Editing a nanobody against an HTH gntR-type domain-containing protein

Target, an HTH gntR-type domain-containing protein: MIRRSTLRSQIASALRDEILAGRLATGRPFTVKEIAEQYGVSATPVREALVDLAAQGLLDIEQHRGFRVREYTLQDYREMCDARRLVVDSLFRDDGPGPRSGADAGAGSGSEAGDDAGGAAGAGSSGGARTGPLSAVDPAALASVRRRADAAQRAARAGDLDVLIAYDLRFWRELSGLLGNSHICDFLDRLRVQCWVYAVPQLRARPRLCGRLWAGHGALLDAVEAGDGAAAREIIASYDAHALAQVEEAAGEVRGRPDEGPEGP

Starting nanobody: QGQLVESGGGLVQPGGSLRLSCADAGDAFAFSTLAWYRQAPGKERELVARIYTLGSTRYADFVKGRFTISRDNAKSTLYLQMNSLKPEDTAMYYCARRDLGPEGNEYWGQGTRVTVSA

Structure prediction before any mutation:
């Protein structure tokens, strides 16, 4: 039981990497048997992993033909980015969800610690107290987010898309986990993964990625640690604008004068 | 935990061949991206070849079809078949494994020396 759950998770992670790197062609079906043979494992954990990925919006289930990588459009991408921005922006408003700390994970008292009816807290509660710094967060969790940020920035500057996507996704998931409730974190993670499914083929078609990929992860974490919600929101807006510009440029084909190479964000 | 052990290096004449192996004692081999890197004295470590979990491959430009990376998931072993070796291929060769699970760890072997000289 426990071993099967771990195996399912490992398979799902490996397949997610193949999908996000564009090594599984979009629109071409594949079967549980093909994947199980490739990994040298039984069909059951593979099927379970593929169903999980379909539920996350990475795959479509094809009756009698297996699975295929889900195809998104540019309009889908724009809408997903907009939805993601609206939700992330809410995390940095005065009345947004507060940071989630490791100390709170052990309390388990539900609304007792936040006993709004407990006089002072209930009398003054407006929801705005949730936008403070990360001072109550487990230092190990902050260190983990920093490691993801550093790796993502390095990969972005080097144009290493495979490495960037892995650390970018972990950075955002871990950061969101510190700042909001688990439902917001899961929603944002799903949208971010779906956005990458569309963006990867567009970016990989570009002749050179060095210097073209967003590398503001460290600056964002600095702003969040400082409790500077306005700076965090501005950096996130820059991330979204950059990401959209890159995808739209790739879709539109680069045309320019001979001495000005392709347009960059 | 993972432990990567390279073998198969040695001294070979130009035009010769070697087959490098990398044995992995860990449990995540089948679900990891695997690669060979090399480092000549005084130079930066550089990618030679990479093989992904579903079998697709990527080679550095200098390989020019001379090397073939492969994996045997049943034996938890990564291979590099090196043909038509040149003196500039002389280097310490390392295998690397990048796990794609929750931990995302990267593991490196100790390396095996390849020397190509008359």
């Amino acid at each position: 039981m426990i071993r099967r759950s771990t195996l399912r998770s490992q398979i799902a992670s490996a397949l997610r990497d193949e999908i996000l790197a564009g090594r599984l062609a979009t629109g071409r079906p594949f079967t549980v048997k093909e994947i199980a043979e490739q990994y040298g494992v039984s069909a059951t954990p593979v099927r379970e992993a593929l169903v999980d990925l379909a539920a996350q919006g990475l795959l479509d289930i094809e009756q009698h033909r297996g699975f295929r990588v889900r195809e998104y459009t540019l309009q889908d991408y724009r809408e997903m980015c907009d939805a993601r921005r609206l939700v992330v922006d809410s995390l940095f408003r005065d009345d947004g969800p507060g940071p989630r700390s490791g100390a709170d994970a052990g309390a388990g008292s539900g609304s007792e610690a936040g006993d709004d009816a407990g006089g002072a807290a209930g009398a003054g509660s407006s929801g705005g107290a949730r936008t403070g710094p990360l001072s109550a967060v487990d230092p190990a969790a902050l260190a983990s987010v920093r490691r993801r940020a550093d790796a993502a920035q390095r990969a972005a500057r080097a144009g290493d898309l495979d490495v960037l996507i892995a650390y970018d996704l972990r950075f955002w998931r871990e950061l969101s986990g510190l700042l909001g409730n688990s439902h917001i974190c899961d929603f944002l993670d799903r949208l971010r993964v779906q956005c990458w499914v569309y963006a990867v083929p567009q970016l990989r078609a570009r002749p050179r990625l060095c210097g073209r990929l967003w590398a503001g992860h460290g600056a964002l974490l600095d702003a969040v640690e400082a409790g500077d919600g306005a700076a965090a929101r501005e950096i996130i807006a820059s991330y979204d604008a950059h990401a959209l510009a890159q995808v739209e440029e790739a879709a539109g084909e680069v045309r320019g004068r001979p001495d000005e190479g392709p347009e960059g964000p | 935990q993972g432990q990567l052990v390279e073998s198969g290096g040695g001294l070979v004449q130009p035009g010769g061949s070697l087959r490098l192996s990398c044995a992995d004692a860990g449990d995540a081999f089948a679900f990891s991206t695997l690669a060979w890197y090399r480092q000549a004295p005084g130079k930066e470590r550089e990618l030679v070849a990479r093989i992904y979990t579903l079998g697709s491959t990527r080679y550095a430009d200098f390989v020019k079809g001379r090397f073939t990376i492969s994996r045997d998931n049943a034996k938890s072993t990564l291979y590099l078949q090196m043909n038509s070796l040149k003196p500039e291929d002389t280097a310490m060769y390392y295998c690397a494994r990048r796990d794609l699970g929750p931990e995302g760890n990267e593991y490196w072997g100790q390396g095996t020396r390849v020397t190509v000289s008359a």

Every structure and every effect on binding described here is computed rather than measured.

The first candidate carries p.Leu54Ser in CDR2 (numbering is sequential along each chain). Binder Leu54 rests against target Glu18, Leu24, Ile35, Gln38 and Tyr39, with a backbone hydrogen bond to Glu18. The change is predicted to be about neutral for binding, so the starting design remains the current lead. Ser54 keeps the backbone bond and adds a side-chain bond to target Glu18, while binder Thr33 gains a hydrogen bond to target Asp17. These polar contacts may offset the lost packing.

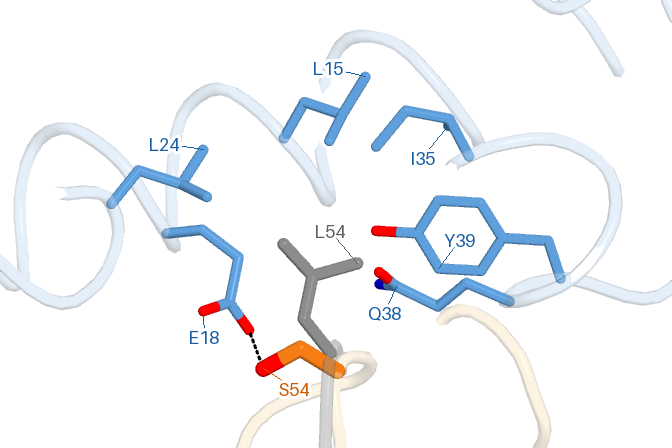
Binder p.Leu54Ser, with the old side chain gray, the new one orange, and target residues including Glu18, Leu24, Ile35 and Tyr39 blue. Dashes in these pictures mark polar contacts in a single prediction; a bond that most other predictions lack is treated as absent in the text.

Next is p.Gly101Arg in CDR3, where the glycine only grazes target Ser13 and Arg170. Versus the current lead, this candidate is predicted to bind about equally well, and it is set aside. Arg101 hydrogen-bonds to target Ser5, and binder Thr33 to target Asp17. Restraining a long, flexible side chain may cost as much as these bonds return.

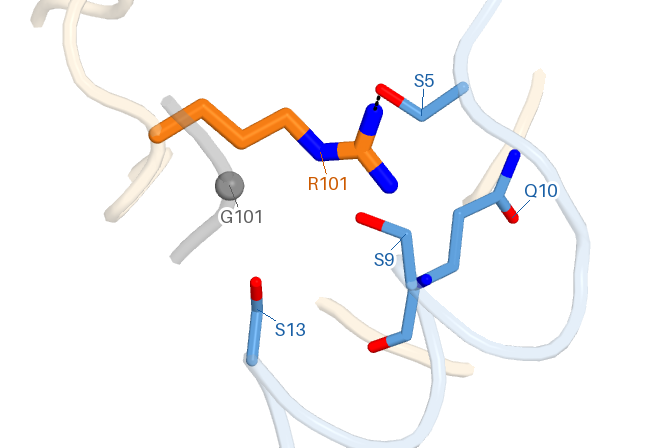
Binder p.Gly101Arg with target Ser5, Ser9, Gln10 and Ser13.

The CDR2 edit p.Tyr52Asn replaces a tyrosine that lies against target Arg23 and hydrogen-bonds to target Asp162. Computed for this edit: essentially unaltered binding, so the lead stands. Asn52 touches target Arg23 and Glu18, hydrogen-bonding to the latter, while binder Leu54 loses its backbone bond to that glutamate. Binder Glu103 gains a salt bridge with target Arg173, and binder Asn105 a backbone hydrogen bond to target Arg170. Gains and losses appear to cancel.

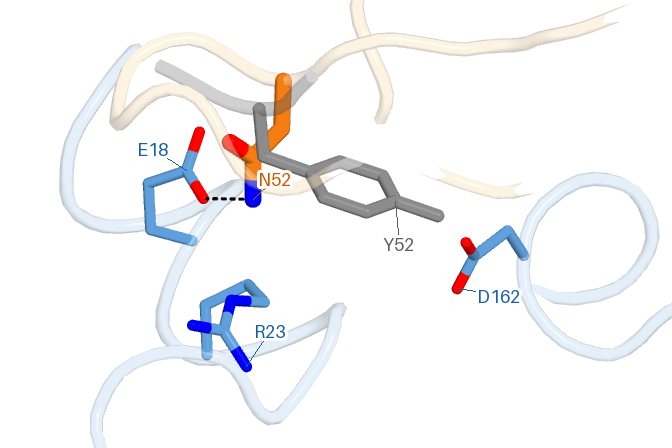
Binder p.Tyr52Asn with target Glu18, Arg23 and Asp162.

In CDR3, p.Asp99Met replaces an aspartate in faint contact with target Arg170. The edit is expected to strengthen the complex, and this candidate becomes the current lead. Met99 settles against target Ser13, and neighboring binder Leu100 now reaches target Leu20. The benefit may come from this packing, or from removing a negative charge near target Asp17.

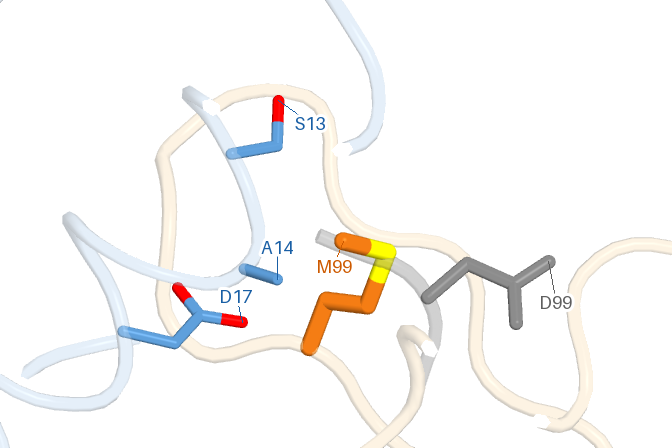
Binder p.Asp99Met with target Ser13, Ala14 and Asp17, the old binder superimposed on the new pose.

The edit p.Leu34Met changes a CDR1 residue with no consistent target contact. The result is a binder predicted to be on par with the current lead, and Leu34 stays. Met34 also remains off the interface, and binder Arg98 loses its packing against target Val163 at no evident cost. One hydrophobic side chain probably stands in adequately for the other.

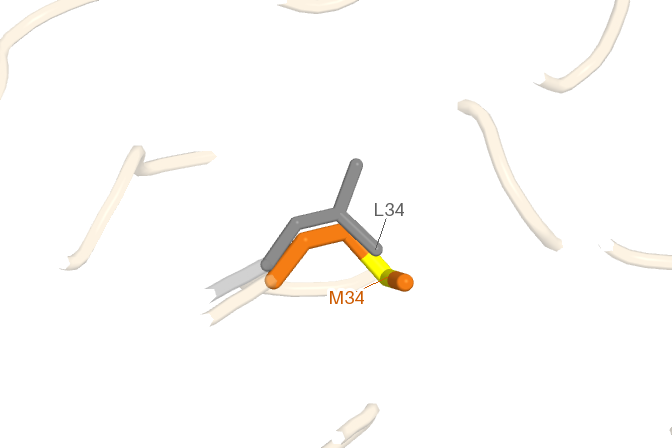
Binder p.Leu34Met, with no target residue near enough to draw.

Also in CDR1, p.Phe31Arg replaces a ring nestled among target Leu7, Gln10, Ile11, Ala14 and Tyr39. The change hurts predicted binding severely and is dropped. The candidate cannot be placed on the target with confidence, so its contacts are unknown. A likely reason is that this largely hydrophobic patch suits an aromatic ring and offers little compensation for stripping water from a charged group.

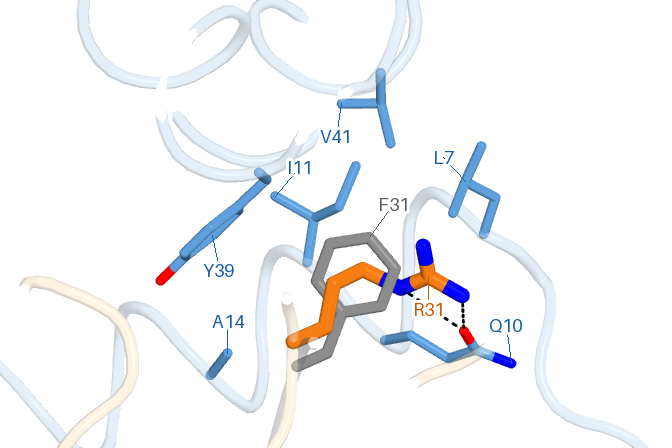
Binder p.Phe31Arg with target Leu7, Gln10, Ile11, Ala14, Tyr39 and Val41.

The CDR3 edit p.Asn105Tyr replaces an asparagine that just brushes target Arg170. Versus the current lead, it is modelled to bind better, and the new lead carries both Met99 and Tyr105. The tyrosine has no lasting target contact, and binder Arg98, Met99 and Leu100 lose packing against target Val163, Ser13 and Ala21, respectively. The contacts do not explain the gain, though an effect on loop shape is possible.

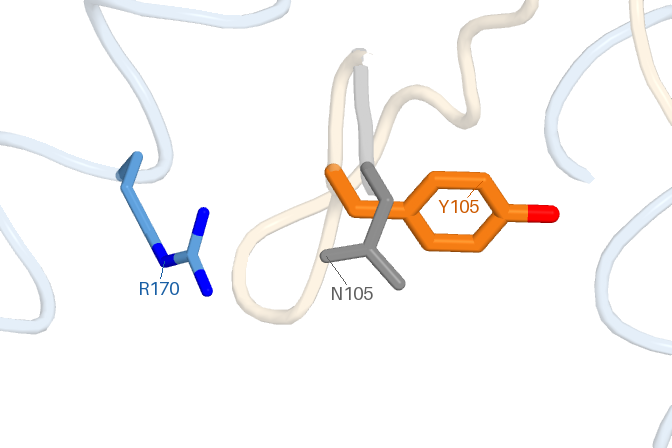
Binder p.Asn105Tyr with target Arg170.

Beside it, p.Gly104Ala adds a methyl group to a residue that also skims target Arg170. Computed for this edit: weaker binding to the target, so Gly104 stays. Ala104 meets target Ala166, and the binder shifts. Binder Ser56 and Leu100 gain packing against target Arg23 and Gln10, respectively, and binder Arg98 forms a salt bridge with target Asp17. However, Leu100 loses its packing and backbone hydrogen bond with that aspartate, and binder Phe31 leaves target Ala14. The loop may need the small size or backbone freedom of glycine to seat well.

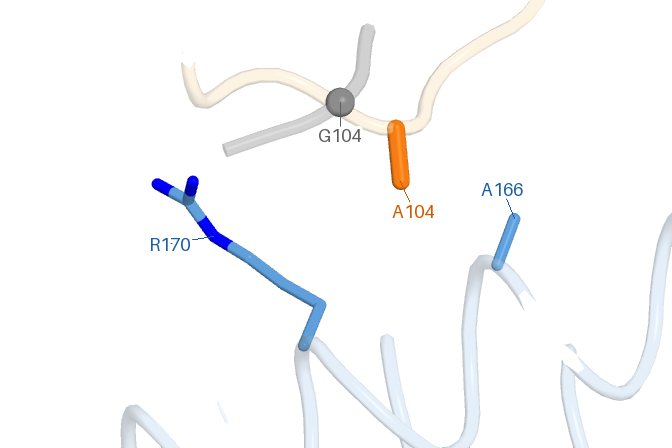
Binder p.Gly104Ala with target Ala166 and Arg170.

In CDR2, p.Thr53Trp replaces a threonine that fits against target Ala14 and Tyr39, hydrogen-bonds to target Glu18 and Tyr39, and also holds Glu18 through its backbone. The edit is expected to weaken the complex greatly and is not kept. No reliable bound arrangement emerges. The bulky indole probably cannot fit this snug site, and it removes the hydroxyl used for hydrogen bonding.

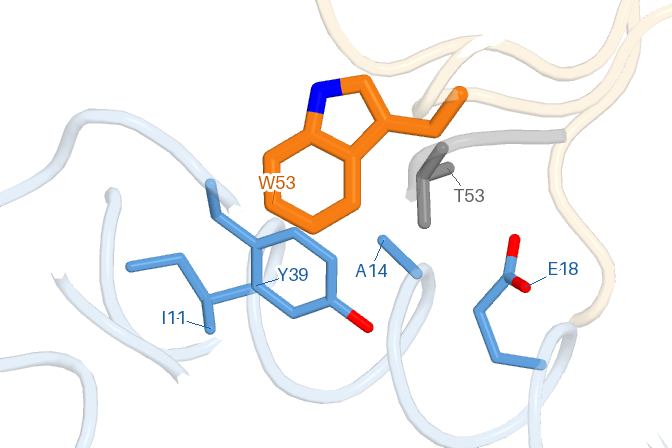
Binder p.Thr53Trp with target Ile11, Ala14, Glu18 and Tyr39.

The CDR1 edit p.Thr33Ala trims a residue that has no persistent target contact in the current lead. The prediction is a far poorer binder, and Thr33 stays. Ala33 has no such contact either, and binder Pro102 loses its packing against target Asp189. That loss hardly explains so large an effect, but the threonine may help support the binding loops.

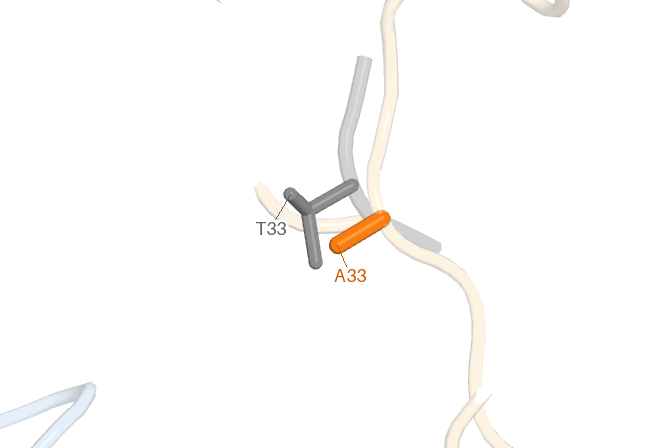
Binder p.Thr33Ala, with no target residue near enough to draw.

Back in CDR3, p.Met99Glu replaces a methionine that now only lightly touches target Ser13 and Asp17. The change sharply hurts modelled binding, so Met99 is retained. Glu99 finds no stable partner on the target, and the pose moves. Binder Gly104 gains a backbone hydrogen bond to target Tyr167, but binder Arg50 loses its salt bridge with target Asp162, binder Tyr52 its packing against target Ala21, and binder Leu54 its backbone bond to target Glu18. Both aspartate and glutamate fare worse than methionine here, which suggests that negative charge is unwelcome, perhaps because of target Asp17.

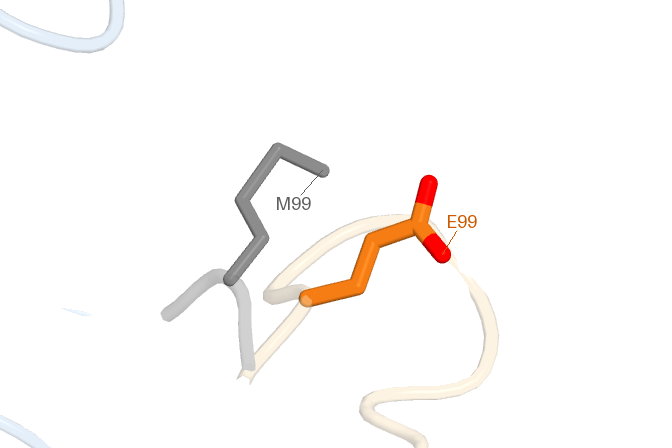
Binder p.Met99Glu, with the old binder superimposed on the new pose and no target residue near enough to draw.

The edit p.Tyr105Ile replaces the CDR3 tyrosine, which has no regular contact with the target. Versus the current lead, this candidate is predicted to bind far worse, and it is discarded. Ile105 grazes target Tyr167 in a shifted pose. Binder Ser56 loses its hydrogen bond to target Arg23, and binder Leu100 its packing and backbone bond with target Asp17. Since tyrosine outperforms both asparagine and isoleucine, its ring may support a loop shape that hydrophobicity alone cannot.

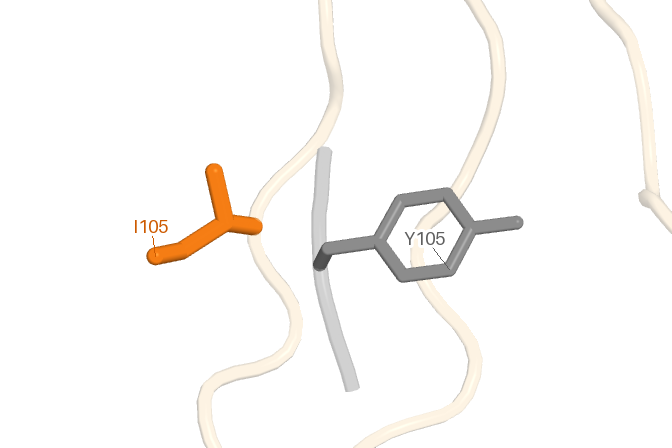
Binder p.Tyr105Ile, with the old binder superimposed on the new pose and no target residue near enough to draw.

In CDR1, p.Ala28Ser adds a hydroxyl to a residue in marginal contact with target Gln10. Computed for this edit: about the same binding, so the lead is unchanged. Ser28 touches that glutamine just as lightly, and binder Met99 regains packing against target Ser13. The position is probably too peripheral for so small a change to matter.

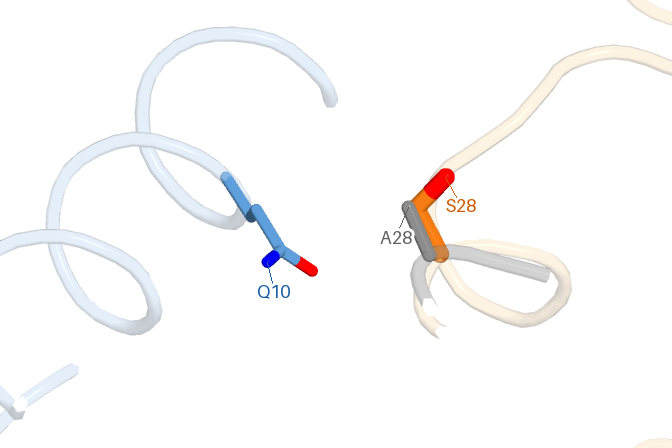
Binder p.Ala28Ser with target Gln10.

The CDR3 edit p.Glu103Trp replaces a glutamate that lies against target Arg173 and forms a salt bridge with it. The edit is expected to weaken the complex, and Glu103 stays. Trp103 still leans on the arginine, but packing alone apparently cannot make up for the lost charge pairing.

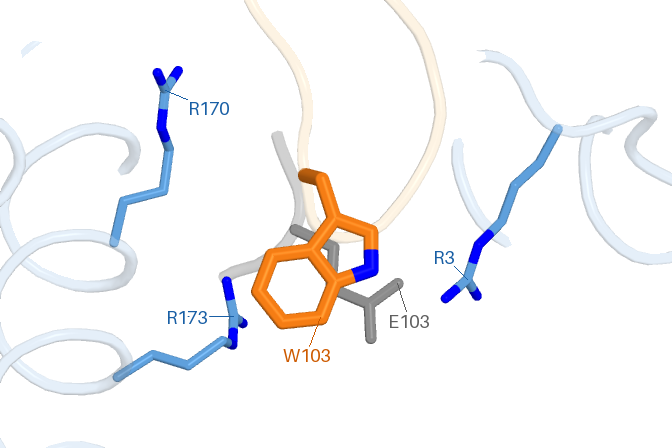
Binder p.Glu103Trp with target Arg3, Arg170 and Arg173.

The best design overall carries p.Asp99Met and p.Asn105Tyr. It is predicted to bind far better than the starting nanobody, and its interface is modelled with moderate confidence.

Final nanobody: QGQLVESGGGLVQPGGSLRLSCADAGDAFAFSTLAWYRQAPGKERELVARIYTLGSTRYADFVKGRFTISRDNAKSTLYLQMNSLKPEDTAMYYCARRMLGPEGYEYWGQGTRVTVSA

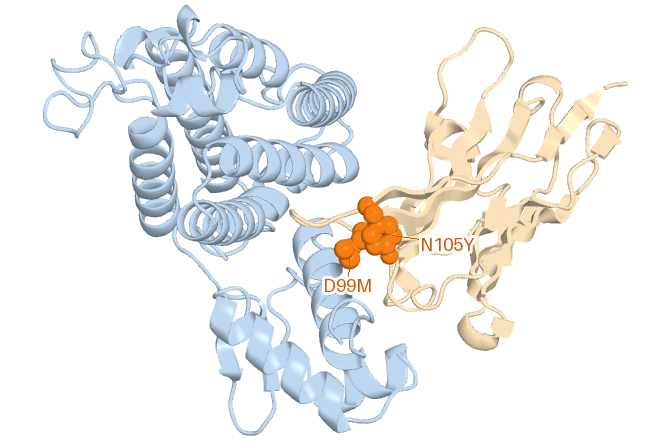
The whole final complex, with the target pale blue, the binder pale orange, and side chains that differ from the start as orange spheres.

Against this target, the predictions favor an aromatic residue at binder position 31 for the hydrophobic patch around target Leu7, Ile11, Ala14 and Tyr39. They also favor a compact hydrogen-bonding threonine at binder position 53 for target Glu18 and Tyr39, and an acidic residue at binder position 103 opposite target Arg173. Binder Tyr52 and Leu54 share in the interface but tolerate asparagine and serine, respectively, each of which hydrogen-bonds to target Glu18. The final model also pairs binder Arg50 with target Asp160 and Asp162, sets binder Leu100 against target Asp17, Leu20 and Ala166, and sets binder Pro102 against target Leu169, Arg173 and Asp189, although no edit tests these positions.

Binder residues with little direct contact matter too: the predictions prefer threonine at 33, uncharged methionine at 99, glycine at 104 and aromatic tyrosine at 105. They disfavor arginine at 31, tryptophan's bulk at 53, an acid at 99, loss of the salt bridge at 103, alanine at 33 or 104, and isoleucine at 105.